# Designing a minibinder against Csm2

The target is the CRISPR system Cms protein Csm2 from *Limnoraphis robusta*.

Target sequence: MANLTRKIVITITDPEKQRTLKSYPIRNLVKDMEAFGQFLKEGGLKTNQIRKFLDAVNNIKIKLNLEIKDKGEKDKGEDAAILISDCPKIDAELVLLKQKIAYASARQNAVKPLKEVMDAAIDKVQDSEDFERFFQMVESIIAYHKYAGGE

Starting binder: NPLLEGFSEEEQERVYELYDEKRDELFEILEAKFPGGDEANDEEFYAAFEALSRVMFRAVVQEVREEIAAAQQ

This is the structural model for those sequences.
Amino acid sequence: MANLTRKIVITITDPEKQRTLKSYPIRNLVKDMEAFGQFLKEGGLKTNQIRKFLDAVNNIKIKLNLEIKDKGEKDKGEDAAILISDCPKIDAELVLLKQKIAYASARQNAVKPLKEVMDAAIDKVQDSEDFERFFQMVESIIAYHKYAGGE
Amino acid sequence: NPLLEGFSEEEQERVYELYDEKRDELFEILEAKFPGGDEANDEEFYAAFEALSRVMFRAVVQEVREEIAAAQQ
Repeated sequence: MANLTRKIVITITDPEKQRTLKSYPIRNLVKDMEAFGQFLKEGGLKTNQIRKFLDAVNNIKIKLNLEIKDKGEKDKGEDAAILISDCPKIDAELVLLKQKIAYASARQNAVKPLKEVMDAAIDKVQDSEDFERFFQMVESIIAYHKYAGGE
Repeated sequence: NPLLEGFSEEEQERVYELYDEKRDELFEILEAKFPGGDEANDEEFYAAFEALSRVMFRAVVQEVREEIAAAQQ
């Protein structure tokens, strides 16, 4: 059986197709995350483990949105991405998110596929548009994990 | 992408179509060589995939250039 985790990771990290996470086409992303959420459920990942991760991502989203508002107020109709490197607190929280999932993975094998995909995705978040795609990825995984099992 | 300079949109689609086919083949070869379930195999799998996919992309670009040149004869 093909390793679904590896397939998703190479999609994220393919040097010839995906430059950063926002380049992951949204239709392909949702389809891949549907399969992955079901895979994680079948591997024994529990809803409370995923929910703790989502809470951390939501907190980062809120803080990033405040940074976008502060930096974009002077601009005209702003669609401009804000670099994560210009937001050191946000950058630090993304690094700490990787650390949080690594600790969970060391204790529970069911978390390991999620860690692999999340590590690859976080490494491809360079600006606020990338983060939005990352958030969409996390939302999709959780939605389809919940759909598959009801727990 | 500098390797795709001078290609039309249709020719670029051809490059990616052929690359996707060969990438699927590469995936299966590397899965067999570095079976899942071992973290050391995962590291070797990803490193090999990255290196070989870069080489393969260049080969695919050249193949498409040759197709275009042959069609202009």

All structures and outcomes here come from computation, not measurement.

## Tyrosine 16 to tryptophan, glutamate 50 to phenylalanine, arginine 54 to alanine, phenylalanine 57 to tyrosine

Under these changes, the predicted interface becomes far weaker than the starting design's. Originally, Tyr16 on the binder's first helix hydrogen-bonds to the backbone of target Glu16, while Arg54 and Phe57 on the second rest against target Pro15 and Glu16. The variant has no reliable placement, so no single change can be blamed.

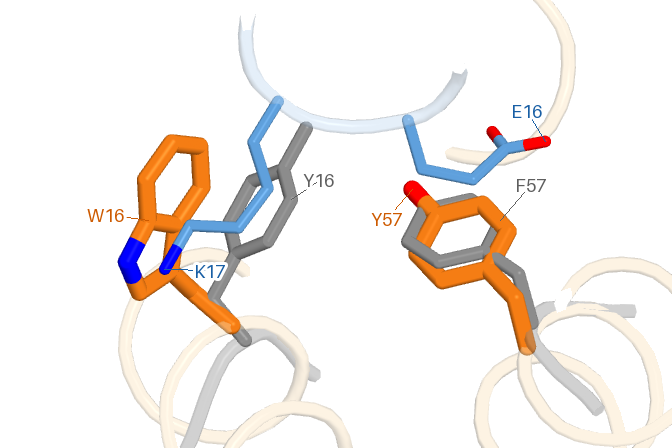
Tyrosine 16 to tryptophan and phenylalanine 57 to tyrosine, overlaid on the earlier pose, with old side chains gray, new ones orange and target Glu16 and Lys17 blue. In every panel, a dashed line is a polar contact in that particular model; the text goes by what most predictions agree on, which may be fewer bonds.

## Glutamate 31 to alanine, proline 35 to glutamine

The predicted effect on binding is neutral, and the start remains the best design so far. Alanine gives up a salt bridge from the first helix to target Arg6, which loop position 35 only grazes with either residue. That bridge seems dispensable.

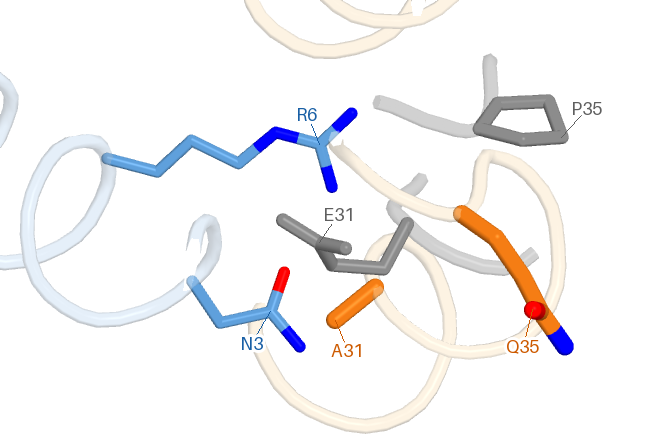
Glutamate 31 to alanine and proline 35 to glutamine, beside target Asn3 and Arg6.

## Aspartate 42 to asparagine, tyrosine 46 to isoleucine

After these second-helix changes, the binder is predicted to hold on more loosely. Tyr46 lies against target Arg6, Val9 and Ile10 and hydrogen-bonds to Glu116; isoleucine keeps only Val9. Binder Asn42 still engages target Arg6, now by a hydrogen bond, so the missing ring is the likelier cause.

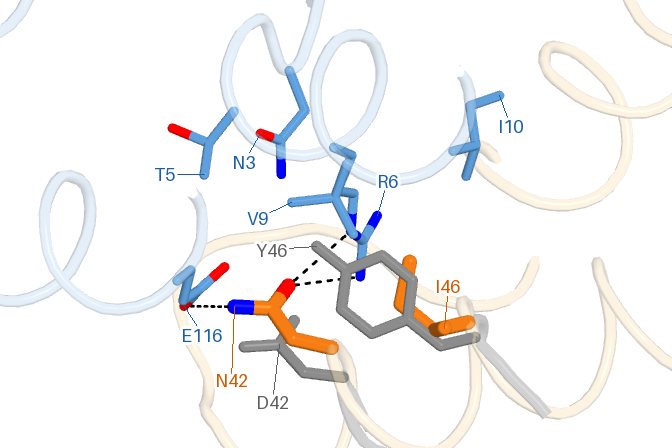
Tyrosine 46 to isoleucine and aspartate 42 to asparagine, with target Arg6, Val9, Ile10 and Glu116.

## Tyrosine 16 to arginine, asparagine 41 to phenylalanine, tyrosine 46 to phenylalanine, phenylalanine 57 to tyrosine

The modelled interface becomes weaker. Binder Arg16 loses tyrosine's hold on target Glu16 and Lys17. Phe46 preserves the ring's packing and adds target Met1, but lacks the hydroxyl that bonds to Glu116. Either loss could matter, while positions 41 and 57 touch the target much as before.

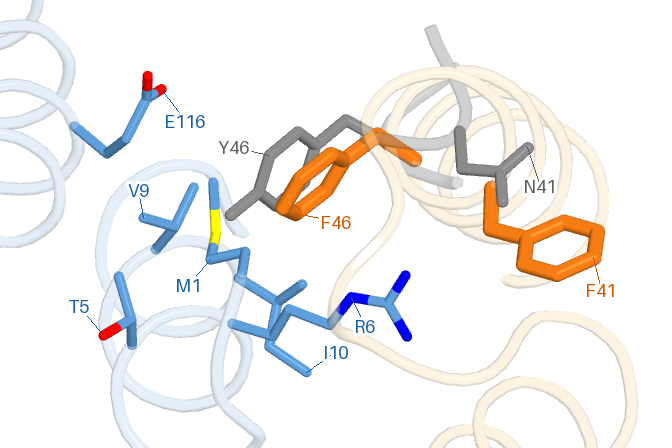
Tyrosine 46 and asparagine 41 to phenylalanine, with target Met1, Arg6, Val9, Ile10 and Glu116.

## Glutamate 39 to arginine, phenylalanine 49 to lysine

The computed effect on binding is strongly detrimental, leaving no dependable pose. On the second helix, Glu39 originally pairs with target Lys112 and Phe49 covers target Ile10. Reversing one charge and placing another against a hydrophobic side chain are both plausible costs.

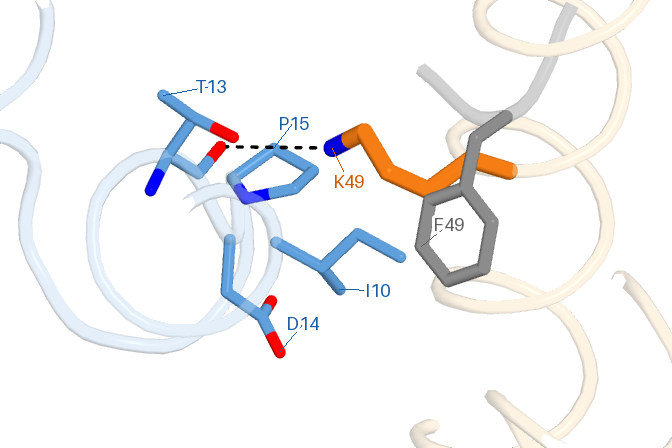
Phenylalanine 49 to lysine, with target Ile10, Thr13, Asp14 and Pro15.

## Tyrosine 19 to proline, phenylalanine 34 to alanine, proline 35 to valine, glutamate 50 to arginine

This binder is expected to grip far more loosely, and its position is uncertain. Tyr19 normally hydrogen-bonds to target Asp14 and lies along Glu16 and Lys17. Proline removes that side chain and may distort the first helix, though the other changes could contribute.

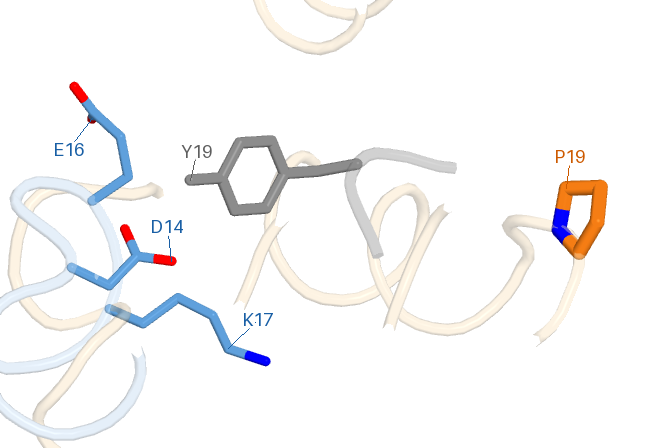
Tyrosine 19 to proline, overlaid on the earlier pose beside target Asp14, Glu16 and Lys17.

## Glutamate 31 to isoleucine, phenylalanine 45 to tyrosine

Under this pair, the predicted interface becomes much weaker. Binder Ile31 loses the bridge to target Arg6, but the alanine variant tolerates that. Tyr45, on the second helix, keeps target Arg6 and adds Ile10, while binder Arg54 leaves target Pro15. These contacts do not explain so large a drop.

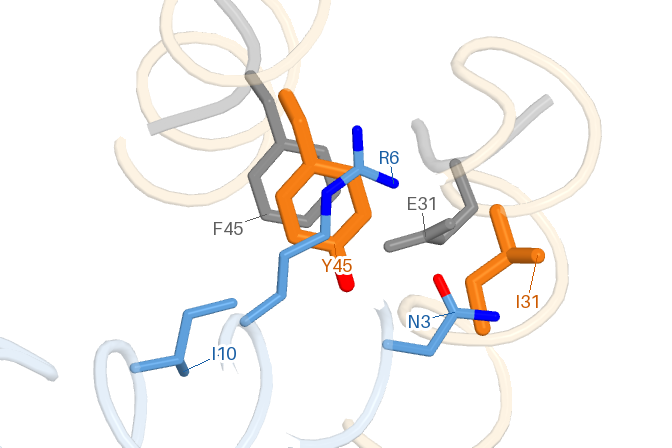
Glutamate 31 to isoleucine and phenylalanine 45 to tyrosine, with target Asn3, Arg6 and Ile10.

## Aspartate 20 to asparagine, glutamate 31 to aspartate, tyrosine 46 to asparagine, phenylalanine 57 to methionine

The effect on predicted binding is severely detrimental. The binder gives up the charge that pairs Asp20 with target Lys17, along with two interface rings. Lost packing probably contributes, but there is no trustworthy complex to inspect.

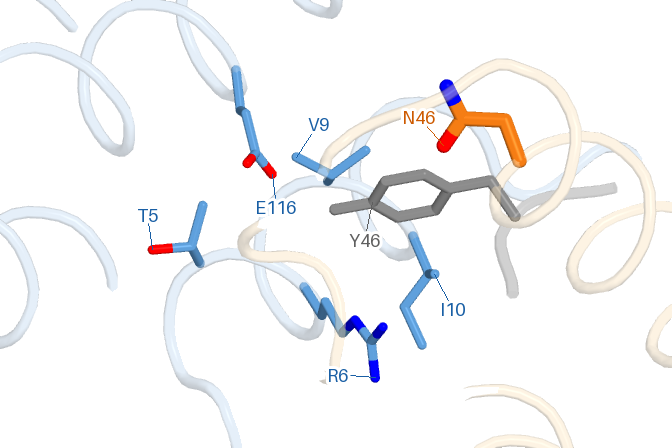
Tyrosine 46 to asparagine, overlaid on the earlier pose near target Arg6, Val9, Ile10 and Glu116.

## Tyrosine 16 to histidine, phenylalanine 49 to arginine, serine 53 to lysine, phenylalanine 57 to histidine

The modelled hold is far looser than that of the best design so far, with no settled placement. Rings that meet target Ile10, Glu16 and Lys17 give way to more polar or charged groups, which presumably pack less well.

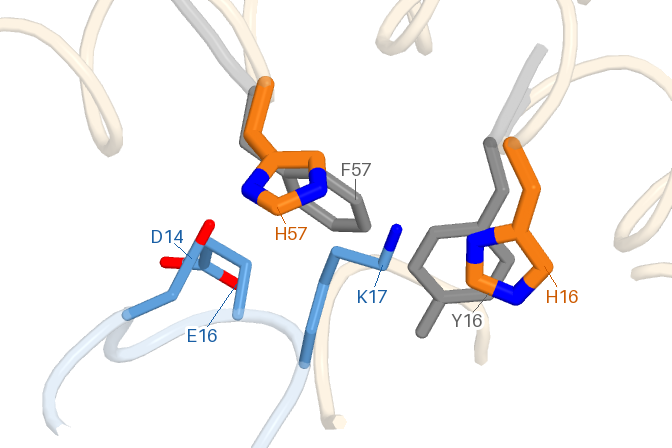
Tyrosine 16 and phenylalanine 57 to histidine, overlaid on the earlier pose near target Asp14, Glu16 and Lys17.

## Arginine 23 to tyrosine, tyrosine 46 to tryptophan

The computed interface becomes far weaker, and its geometry is unresolved. Tyrosine cannot replace the salt bridge from first-helix Arg23 to target Asp14. Tryptophan at 46 lacks the hydroxyl for target Glu116 and may also be too bulky.

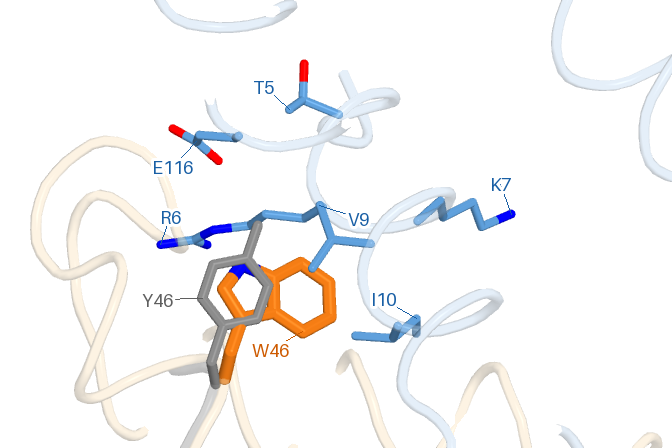
Tyrosine 46 to tryptophan, overlaid on the earlier pose beside target Arg6, Val9, Ile10 and Glu116.

## Tyrosine 16 to leucine, tyrosine 46 to glutamate

The predicted effect is again very detrimental, and no convincing pose emerges. Both hydrogen-bonding rings are gone. Binder Glu46 would face the target's hydrophobic Val9 and Ile10 and its acidic Glu116, probably poor company for a carboxylate.

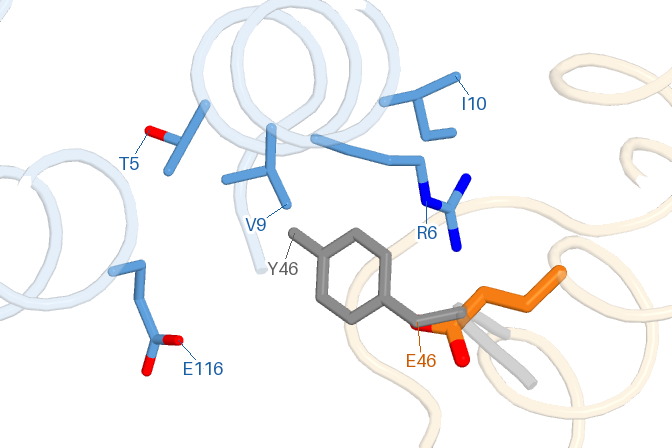
Tyrosine 46 to glutamate, with target Arg6, Val9, Ile10 and Glu116.

## Phenylalanine 49 to isoleucine, serine 53 to asparagine

After these changes, the binder is expected to hold on less tightly. Ile49 still meets target Ile10, and Asn53 only brushes the target loop, but binder Arg54 loses target Pro15. The second helix may sit less snugly, through either change.

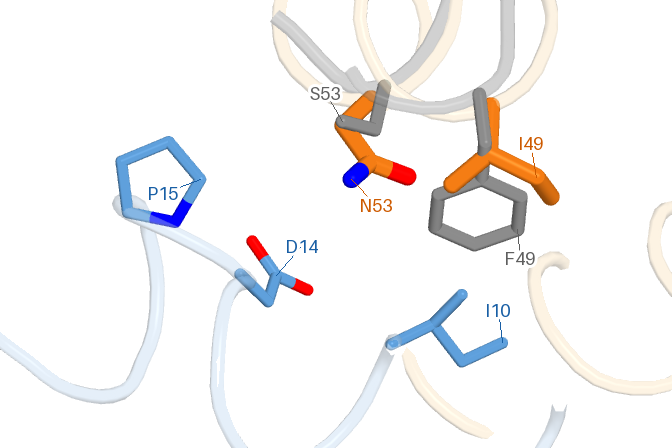
Serine 53 to asparagine and phenylalanine 49 to isoleucine, with target Ile10, Asp14 and Pro15.

## Arginine 23 to glutamate, aspartate 42 to phenylalanine

The predicted interface weakens greatly, and the binder cannot be placed reliably. The changes remove salt-bridge partners of target Asp14 and Arg6. Binder Glu23 would probably also repel the aspartate that arginine attracts.

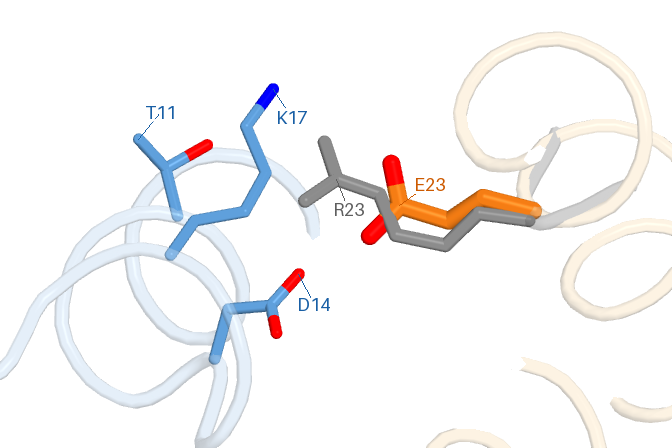
Arginine 23 to glutamate, overlaid on the earlier pose near target Thr11, Asp14 and Lys17.

## Glutamate 31 to aspartate, glycine 36 to alanine

The computed effect on binding is neutral, and the variant is set aside. The shorter Asp31 still bridges to target Arg6 and adds a hydrogen bond to Asn3. Ala36, in the binder's loop, hardly reaches the target.

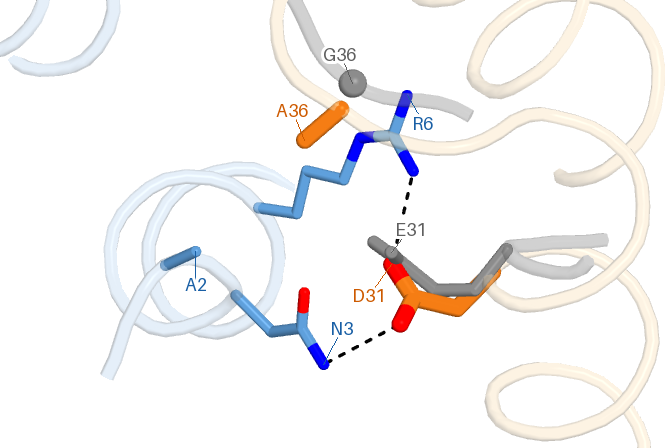
Glutamate 31 to aspartate and glycine 36 to alanine, with target Ala2, Asn3 and Arg6.

## Aspartate 20 to tyrosine, phenylalanine 49 to histidine

This binder is predicted to hold on more loosely than the start, still the best design so far. Tyr20 trades the bridge to target Lys17 for packing against Thr11 and Asn28, while binder His49 keeps target Ile10. Binder Tyr16 loses its contacts, suggesting that the first helix shifts unfavorably.

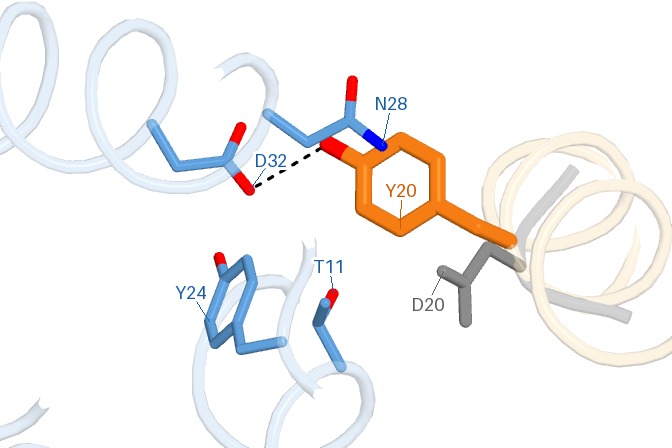
Aspartate 20 to tyrosine, with the old binder overlaid on the new pose near target Thr11, Tyr24, Asn28 and Asp32.

## Glutamate 31 to aspartate, glutamate 39 to aspartate, aspartate 42 to asparagine, isoleucine 68 to valine

Under these changes, the predicted interface becomes stronger, and all four are carried forward. Binder Asp42 pairs with target Arg6 but sits near the like-charged Glu116; neutral asparagine hydrogen-bonds to both. Asp31 keeps the bridge to target Arg6, Asp39 loses the one to target Lys112, and Val68 makes no lasting contact.

Relieved repulsion is a plausible explanation, though no variant isolates it. Asn42 also appears in the weaker Ile46 variant, where losing the tyrosine may outweigh any benefit.

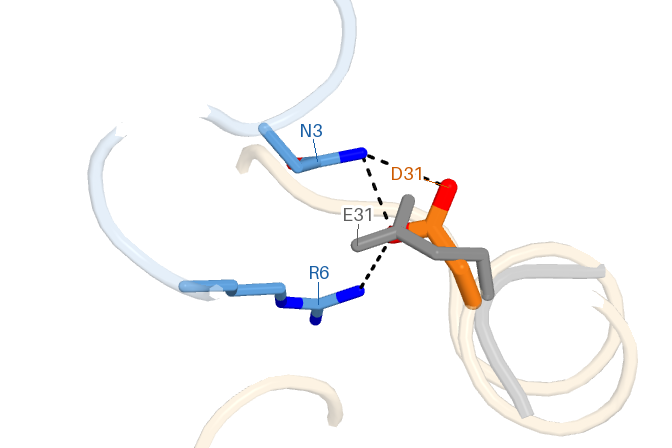
Glutamate 31 to aspartate, with target Asn3 and Arg6.

## Aspartate 24 to glutamate, methionine 56 to isoleucine

The predicted effect is favorable relative to that improved design, and both changes are kept. Neither position, one on each helix, steadily touches the target before or after. Elsewhere, binder Ser53 settles against target Pro15, and binder Asp20 nears the like-charged target Asp14. A subtle helix adjustment is possible, but the contacts leave the gain largely unexplained.

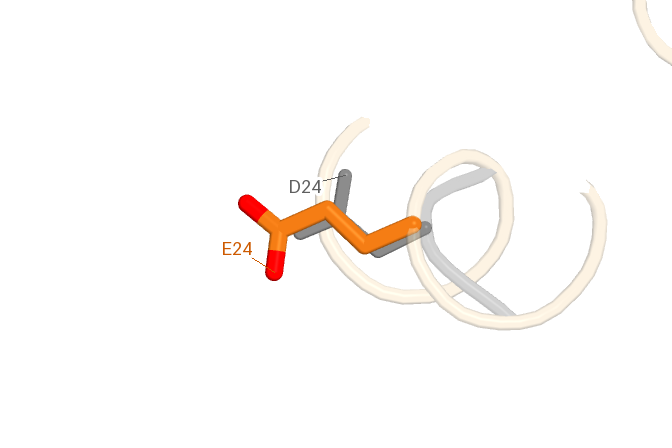
Aspartate 24 to glutamate, with no target residue near enough to draw.

## What this target wants from a binder

The best design overall carries Glu24, Asp31, Asp39, Asn42, Ile56 and Val68: NPLLEGFSEEEQERVYELYDEKREELFEILDAKFPGGDDANNEEFYAAFEALSRVIFRAVVQEVREEVAAAQQ

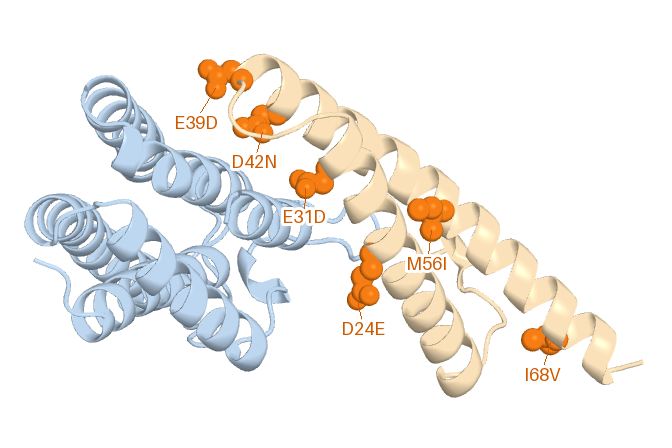
The final complex, with the target pale blue, the binder pale orange and side chains that differ from the start as orange spheres.

Against the target helix bearing Arg6 and Ile10, the predictions favor an aromatic face, here binder Phe27, Phe45, Tyr46 and Phe49. Tyrosine suits position 46 by combining packing with a hydrogen bond to target Glu116, and a neutral amide at 42 appears to suit the oppositely charged Arg6 and Glu116. The acid at binder position 31 seems optional.

Along the target loop from Asp14 to Lys17, the favored designs keep binder Tyr16, Tyr19 and Phe57 for packing, with Glu50, Ser53 and Arg54 around target Pro15. Charges are paired too: binder Arg23 with target Asp14, and binder Asp20 with target Lys17.

The predictions disfavor replacing interface rings with smaller or charged side chains, removing those two charge pairs, or putting proline in the first helix. Since every variant combines changes, each preference for a single position remains an inference.